The target was a DUF2922 domain-containing protein from Bacillales, possibly represented by a single domain. The binder was an antibody Fv, with VH and VL each numbered sequentially. All structures and outcomes were computed rather than measured.

Target: MAKTLELNFMTETGKVSRLAIDNPKEPIDQAVVKQSMEQIIASNAFHSPNGNYTAVESARVIERNVTDYEIV

Starting design: VH: DVQLVESGGGLVQPGGSRKLSCAASGFTFSDYGMHWVRQAPEKGLEWVAYISYDGSEKYYADTVKGRFTISRDNPKNTLFLQMTSLRSEDTAMYYCARDRTPGLLFQGQFAVWGAGTTVTVSS VL: DIQLTQSPASLAVSLGQRVTISCRASESGLLGFMNLIQWYQQKPGQPPKLLIYANSNLESGVPARFSGSGSGTDFSLNIHPVEEDDIAMYFCQQNSDLSATFGGGTKLEIK

This is the structural model for those sequences.
Amino acid sequence: MAKTLELNFMTETGKVSRLAIDNPKEPIDQAVVKQSMEQIIASNAFHSPNGNYTAVESARVIERNVTDYEIV
Amino acid sequence: DVQLVESGGGLVQPGGSRKLSCAASGFTFSDYGMHWVRQAPEKGLEWVAYISYDGSEKYYADTVKGRFTISRDNPKNTLFLQMTSLRSEDTAMYYCARDRTPGLLFQGQFAVWGAGTTVTVSS
Amino acid sequence: DIQLTQSPASLAVSLGQRVTISCRASESGLLGFMNLIQWYQQKPGQPPKLLIYANSNLESGVPARFSGSGSGTDFSLNIHPVEEDDIAMYFCQQNSDLSATFGGGTKLEIK
């Protein structure tokens, strides 16, 4: 099943901005996610309409599961 | 002037112990994550350990895990590396290094380095 | 851990030429998403000095003749024009999975 890791950052305007990572490397460890978000902030490589990322806000994993039913 | 000064190196027998110190000055030490990085003759650079600005998080390279302990005394602006069960492959110049940006955890952008202190593990 | 392979191991160039040092990562480090690479210069008897952080950002006080580029698993340090003061070892470095690793180094000589 495909997973998406959503990373939410505070920005310079105070609004939240999201970076989505499809098929993130597993296992998804909270400490590794936090480290990666801090590195993204420190990189100054990511820009949003609301300015640069300034802080970690939250993260979540979304996994889509599909169950097909045969209707005869 | 931002400065890091290591001390505590020297000759030690295999299986022995040694504690390195790193004295920091010229910046607010308690705002920054700190690292130890070593360089063996002819082996290049190897990251050894990390400690967060408040000391709440510590991480180690697999090569030293269980044998080395990083610590800090923020009121005294001092970083430490306690080394035990030393092996010949631990022989290196040991540097303390500071992360580039204050207030963030484990950046690994080594913006400030000390001059290093040499540990030699030899029988 | 992510392994960094630098090439070449050493090179010699004439003053004023362009040098390109390569760093290849064994995989993408940040959650499998990307790599963020630092570059360091080390002169004999001195500690490393940060040149480039996060692939392409020039550290304060570093001459503009140094530049970093790359994405995915392939990264480069470029020096142009090469000057006498650039004789040194050069290391790439990354951090991921609560650790950091360095490349094996590249020795730059003039001639």

The site centered on a helix running from Ala31 to Ser43, bordered by loop residues including Lys25, Asn44 and Phe46 and strand residues Leu5, Leu19 and Ile21. In the starting design, CDR-H3 and CDR-L3 lay against the helix, CDR-L2 met its end, and CDR-L1 reached onto the strands. Below, binder residues are marked VH or VL, and unmarked residues belong to the target.

## Variant 1

VH Q109Y, in CDR-H3, strengthened the predicted interaction with the target. The glutamine had only grazed Ala42 and Ser43, whereas the tyrosine packed against both and hydrogen-bonded to the Gln39 backbone. A ring with a polar tip appeared to suit this end of the helix, although VL Leu30 and VL Leu36 gave up some packing. The substitution was retained.

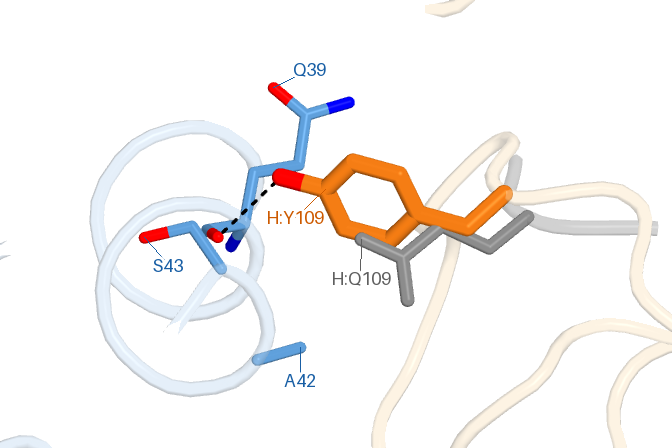
VH Q109Y (old side chain gray, new orange) beside target Gln39, Ala42 and Ser43 (blue). The close-ups each come from a single predicted structure, whose polar contacts are dashed; only those that persist from model to model count as bonds in the text.

## Variant 2

Compared with the best design so far, the binder carrying VL M34V/A54Y showed a large loss of predicted affinity. VL Met34 in CDR-L1 had rested on Phe46, and VL Ala54 in CDR-L2 on Ser43. The variant could not be placed reliably on the target, so neither shortening the first side chain nor enlarging the second could be singled out.

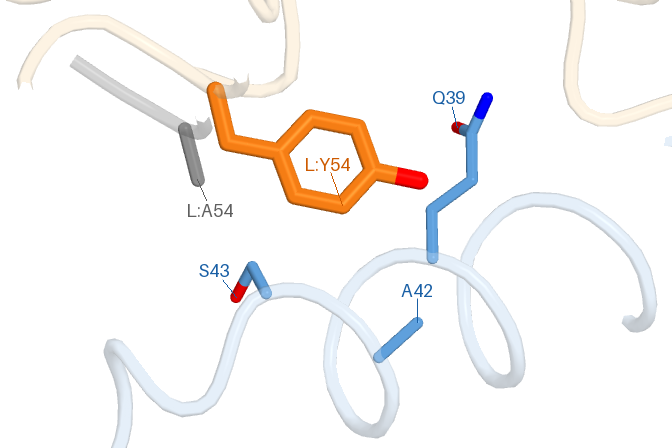
VL A54Y with target Gln39, Ala42 and Ser43.

## Variant 3

VL L31I, in CDR-L1, was examined next and greatly diminished modelled binding. The isoleucine still touched Leu5, Ile21 and Ser36, but lost the leucine's contact with Val33 and its backbone hydrogen bond with Lys25. Branching next to the backbone may have kept the loop from settling into this hydrophobic pocket.

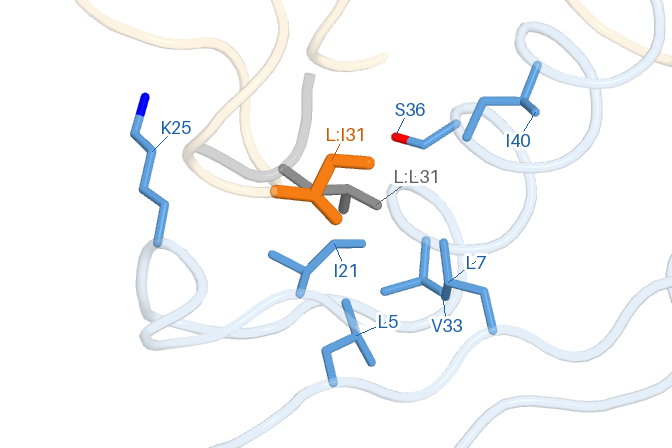
VL L31I among target Leu5, Leu7, Ile21, Lys25, Val33, Ser36 and Ile40.

## Variant 4

Introducing VL S96Q/D97T into CDR-L3 sharply lowered predicted binding. VL Gln96 hydrogen-bonded to Gln39, which the serine had scarcely reached. VL Thr97 made a backbone hydrogen bond to Gln35 but lacked the aspartate's salt bridge with Lys25, and VL Leu31 lost contact with Val33. The new bonds apparently did not compensate, though the substitutions' effects were not separated.

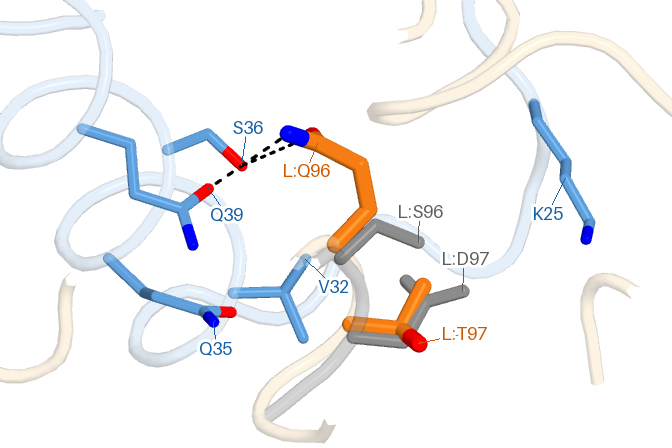
VL S96Q/D97T with target Lys25, Val32, Gln35, Ser36 and Gln39.

## Variant 5

VH T101N, in CDR-H3, weakened the computed interaction. The asparagine packed against Ala42, which the threonine had only brushed, so the contacts did not explain the decline.

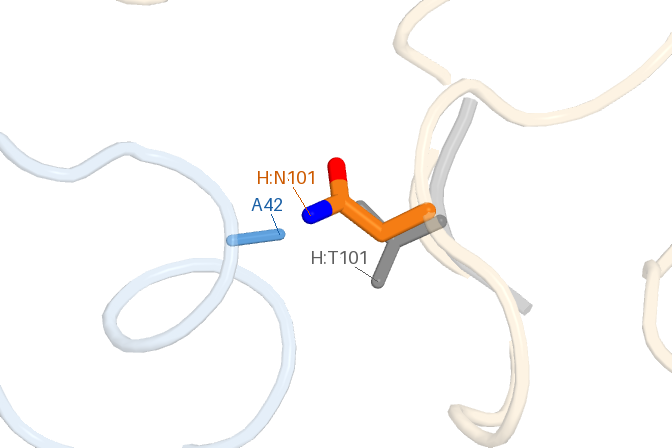
VH T101N next to target Ala42.

## Variant 6

Relative to the best design so far, VH L105V/VL A54N showed a large drop in expected affinity. VH Leu105 in CDR-H3 had lain against Lys34 and Glu38, with a backbone hydrogen bond to the latter, while VL Ala54 had touched Ser43. No dependable binding arrangement emerged, leaving the cause unresolved.

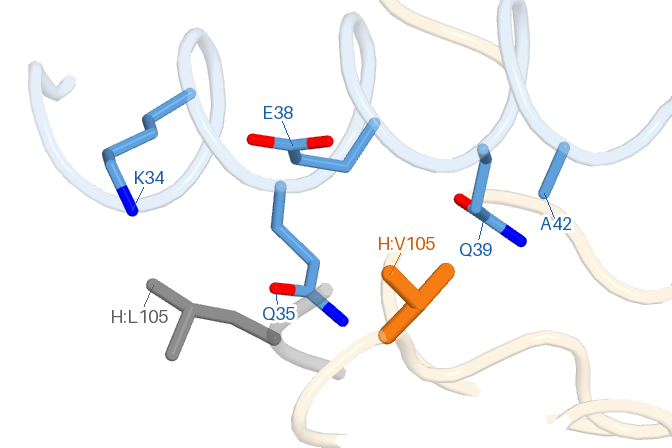
VH L105V with target Lys34, Gln35, Glu38, Gln39 and Ala42.

## Variant 7

When VH Y109K was examined, predicted binding was greatly diminished. The lysine made only glancing contact with Gln39 and Ala42, giving up the tyrosine's hydrogen bond and packing, and VL Tyr53 left Ser43. Like the original glutamine, a flexible polar chain seemed unable to cover this uncharged surface as a ring did.

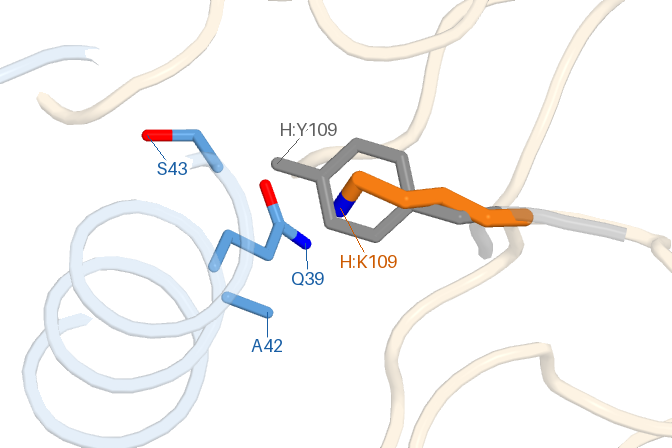
VH Y109K beside target Gln39, Ala42 and Ser43.

## Variant 8

Introducing VH L104I into CDR-H3 lowered modelled binding. The leucine had packed against Glu38, but its isomer hardly reached it. With hydrophobicity essentially unchanged, side-chain shape was the likely cause.

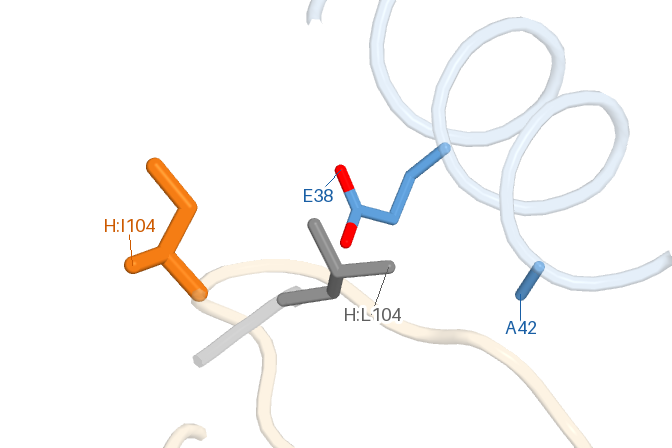
VH L104I near target Glu38 and Ala42.

## Variant 9

VL M34F/Y53D severely weakened the predicted interaction. VL Phe34 touched Phe46, as the methionine had. In the framework, however, VL Asp53 made no lasting contact, whereas the tyrosine had packed on Ser43 and hydrogen-bonded to Asn44. VH Leu105 and VH Tyr109 also lost packing. Removing the tyrosine was a plausible cause, but the pair did not isolate it.

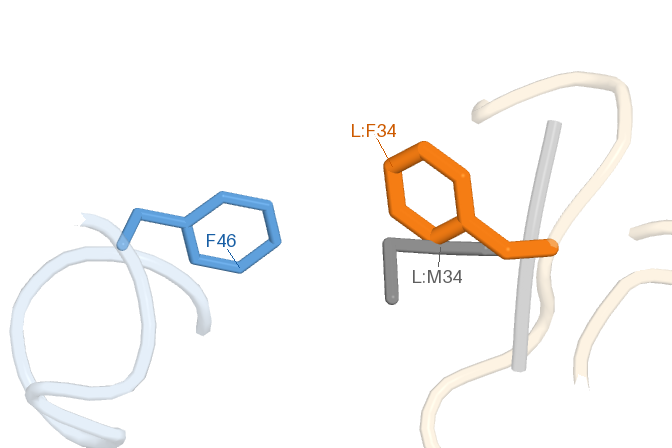
VL M34F against target Phe46.

## Variant 10

Compared with the best design so far, the binder carrying VL N95V in CDR-L3 showed a gain in predicted affinity. The valine kept the asparagine's backbone hydrogen bond to Gln39 and added packing against that residue, as did VH Tyr109 and VL Leu36. Some neighboring backbone hydrogen bonds were rearranged. Closer nonpolar packing around Gln39 probably accounted for the gain, and the substitution joined VH Q109Y.

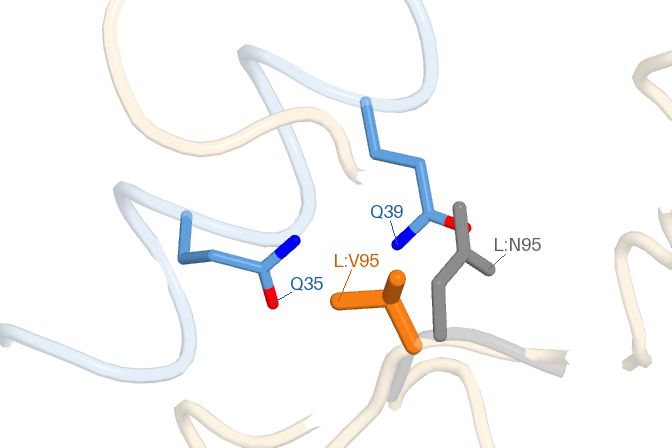
VL N95V with target Gln35 and Gln39.

## Variant 11

VL D97F was then examined and greatly diminished computed binding. The phenylalanine traded the salt bridge with Lys25 for packing on Ala31, Val32 and Gln35. Elsewhere, VL Leu31 lost Val33 and VH Tyr109 lost its packing on Gln39. As with threonine here, replacing the aspartate may have unsettled neighboring contacts as well as removing a charge.

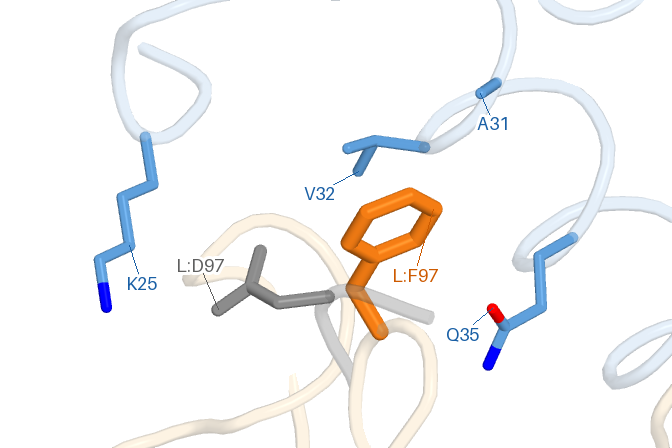
VL D97F with target Lys25, Ala31, Val32 and Gln35.

## Variant 12

Introducing VL A54Y on its own sharply lowered predicted binding. The tyrosine extended the alanine's contact with Ser43 to Gln39 and Ala42, but VH Leu104 came away from Ile41 and Ala42, and VH Glu57 lost its salt bridge with Lys34. The larger side chain probably displaced VH from the helix, which may also have contributed in variant 2.

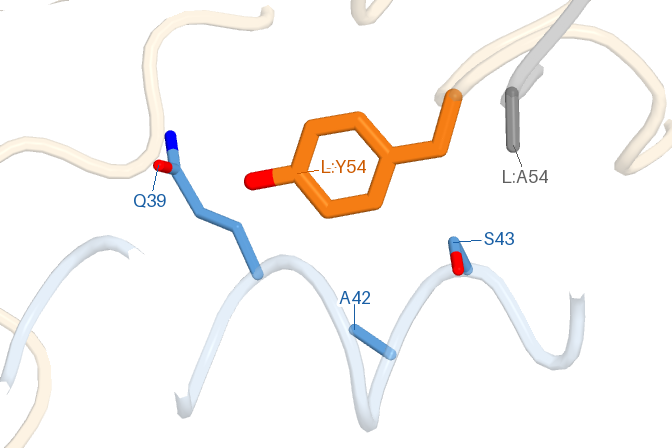
VL A54Y beside target Gln39, Ala42 and Ser43.

## Variant 13

VH Y59K, in CDR-H2, greatly weakened the modelled interaction. The tyrosine had only skimmed Ala31, and the lysine only skimmed Gln35, while VH Phe106 lost a backbone hydrogen bond to Gln35. These modest changes did not readily explain so large an effect.

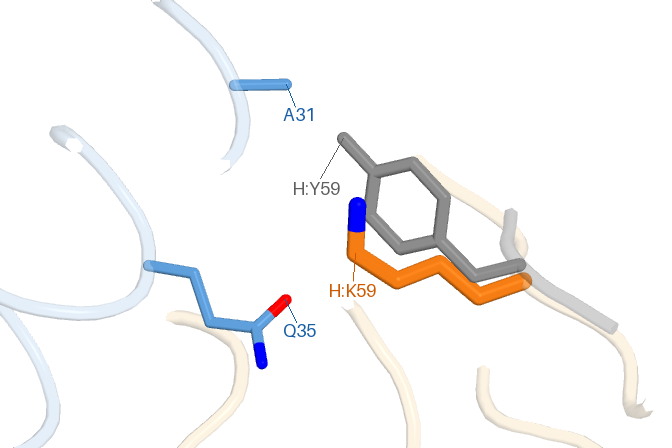
VH Y59K near target Ala31 and Gln35.

## Variant 14

Against the best design so far, the binder carrying VL Y53N showed a loss of expected affinity. The shorter asparagine scarcely reached Ser43, where the tyrosine had packed. CDR-L3 gained backbone hydrogen bonds to Gln35, but VH lost contacts with Lys34, Gln35 and Ala42. Together with variant 9, this suggested that the framework ring helped seat both chains on the helix.

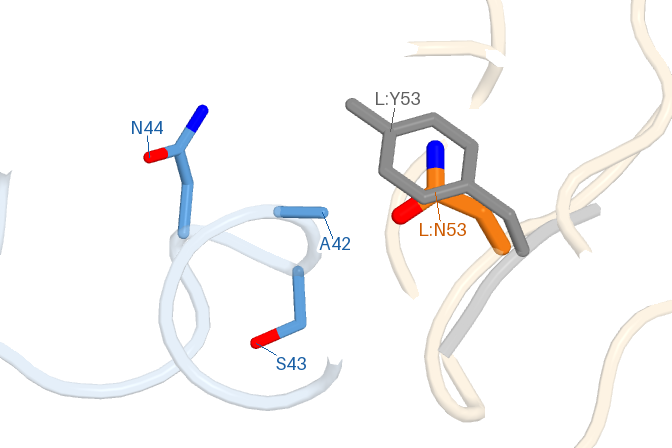
VL Y53N with target Ala42, Ser43 and Asn44.

## Variant 15

VH F106D/VL L98V was examined and greatly diminished predicted binding. VH Phe106 in CDR-H3 and VL Leu98 in CDR-L3 had both packed on Gln35, the leucine also covering Ala31 and Val32. The modelled complex was too uncertain to assign new contacts. Reduced hydrophobic cover on the helix was a possible cause, with neither substitution individually implicated.

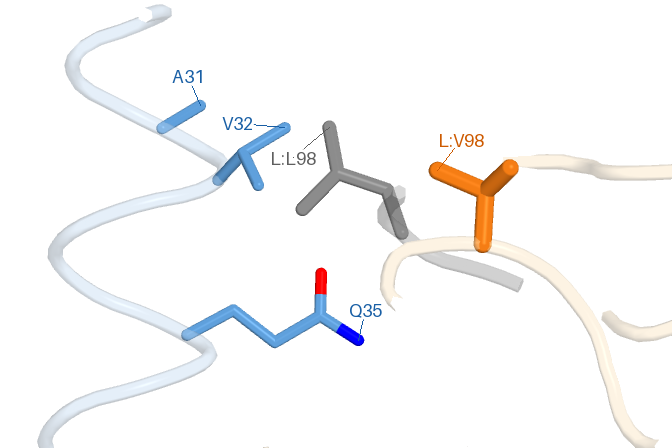
VL L98V with target Ala31, Val32 and Gln35.

## Variant 16

Introducing VH L105S/VL L31F raised predicted binding. VH Ser105 hydrogen-bonded to Lys34 and Glu38, a polar match for charged residues on which the leucine side chain had merely packed. VL Phe31 kept Leu5, Val33 and the Lys25 backbone bond, exchanging Ile21 and Ser36 for Pro24, Ile28 and Val32. Unlike isoleucine, the ring seemed to fill the pocket without unseating the loop. VL Asp97 lost its salt bridge but, like VL Leu98, gained a backbone hydrogen bond to Gln35. Both substitutions were retained, their separate contributions unknown.

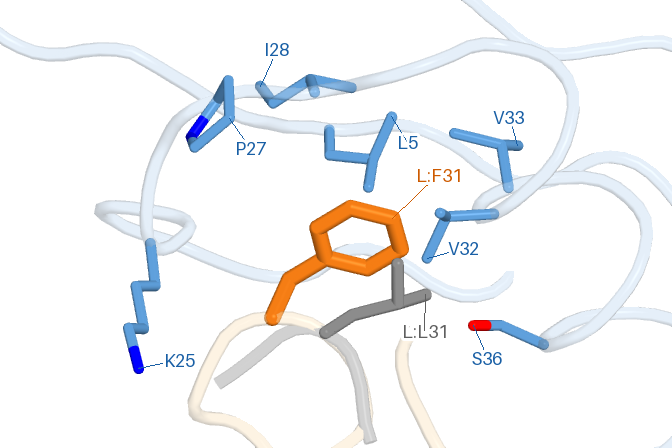
VL L31F among target Leu5, Lys25, Pro27, Ile28, Val32, Val33 and Ser36.

## Variant 17

VL F33V/L98Y weakened the computed interaction. VL Tyr98 preserved the leucine's contacts and added a hydrogen bond to the Ala31 backbone. In CDR-L1, VL Val33 touched only Ile21, whereas the phenylalanine had also covered Leu19 and Phe46, and VL Phe31 shifted from Pro24 and Ile28 toward Leu7 and Ile21. Lost hydrophobic cover may have outweighed the new bond, although neither substitution was tested alone.

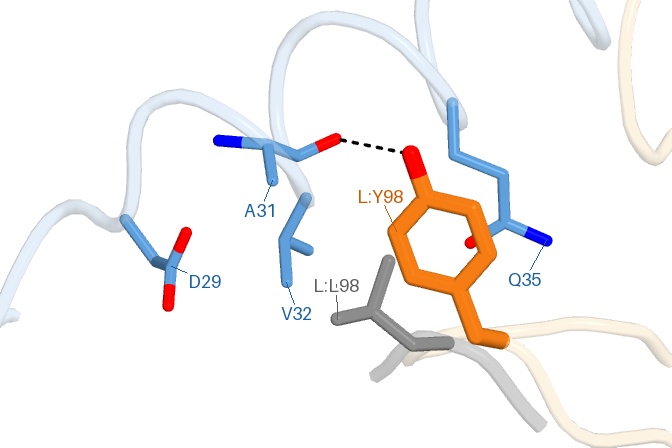
VL L98Y with target Asp29, Ala31, Val32 and Gln35.

## Variant 18

Compared with the best design so far, the binder carrying VH F106R showed a loss of predicted affinity. The arginine hydrogen-bonded to Gln35 and made a backbone hydrogen bond to Glu38, but the ring's packing on Gln35 disappeared, as did the VL Asp97 bond to that residue. Consistent with variant 15, this position seemed better served by a nonpolar surface than by a charge.

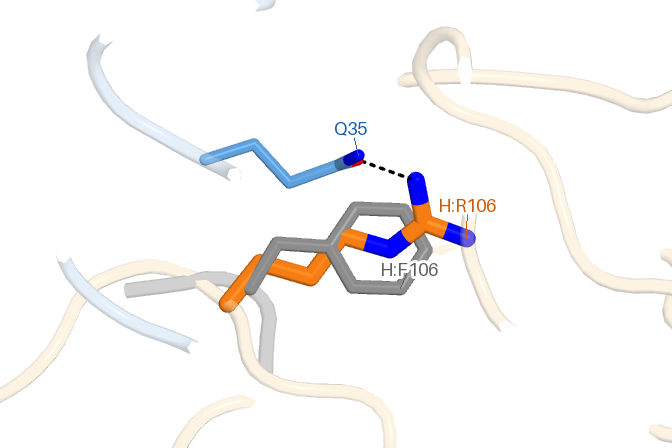
VH F106R next to target Gln35.

## Final design and interface preferences

The best design overall was variant 16, carrying VH L105S/Q109Y and VL L31F/N95V. Its interface was modelled with confidence, and its predicted binding far exceeded that of the starting design.

Final design: VH: DVQLVESGGGLVQPGGSRKLSCAASGFTFSDYGMHWVRQAPEKGLEWVAYISYDGSEKYYADTVKGRFTISRDNPKNTLFLQMTSLRSEDTAMYYCARDRTPGLSFQGYFAVWGAGTTVTVSS VL: DIQLTQSPASLAVSLGQRVTISCRASESGLFGFMNLIQWYQQKPGQPPKLLIYANSNLESGVPARFSGSGSGTDFSLNIHPVEEDDIAMYFCQQVSDLSATFGGGTKLEIK

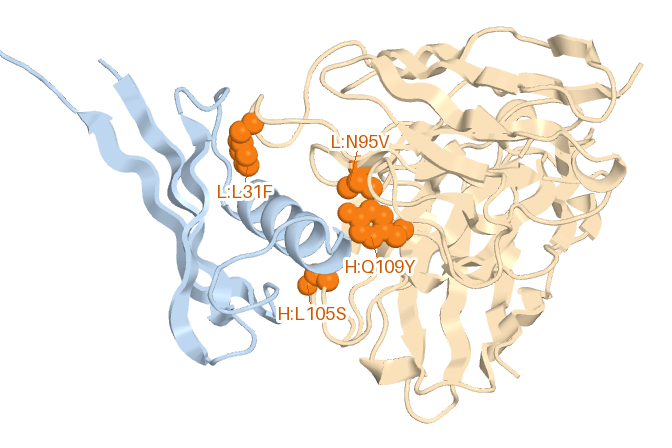
The final complex, with the target pale blue, the binder pale orange and side chains differing from the start as orange spheres.

The predictions favored close packing along the helix, even over its polar residues. This came from VH Phe106 and VL Leu98 on Gln35, VH Leu104 on Glu38, Ile41 and Ala42, and a compact VL Val95 on Gln39. Around Ser43, they favored tyrosines at VH 109 and VL 53, combining rings with hydrogen bonds, and a small alanine at VL 54.

Beside the helix, the best model placed large hydrophobic residues at VL 31, in the pocket by Leu5 and Val33, and at VL 33, over Leu19, Ile21 and Phe46. The charged residues had polar partners: VH Ser105 for Lys34 and Glu38, VH Glu57 for Lys34, and VL Glu27 for Lys25. Aspartate remained preferred at VL 97, although its salt bridge proved dispensable. The support for VL Phe31, VL Phe33, VL Leu98 and VH Ser105 came partly or wholly from paired substitutions.

The predictions disfavored isoleucine at VL 31 or VH 104, bulk at VL 54, and charged or small polar replacements for the rings at VH 59, VH 106, VH 109 and VL 53. New contacts generally did not help when existing packing was lost to make them.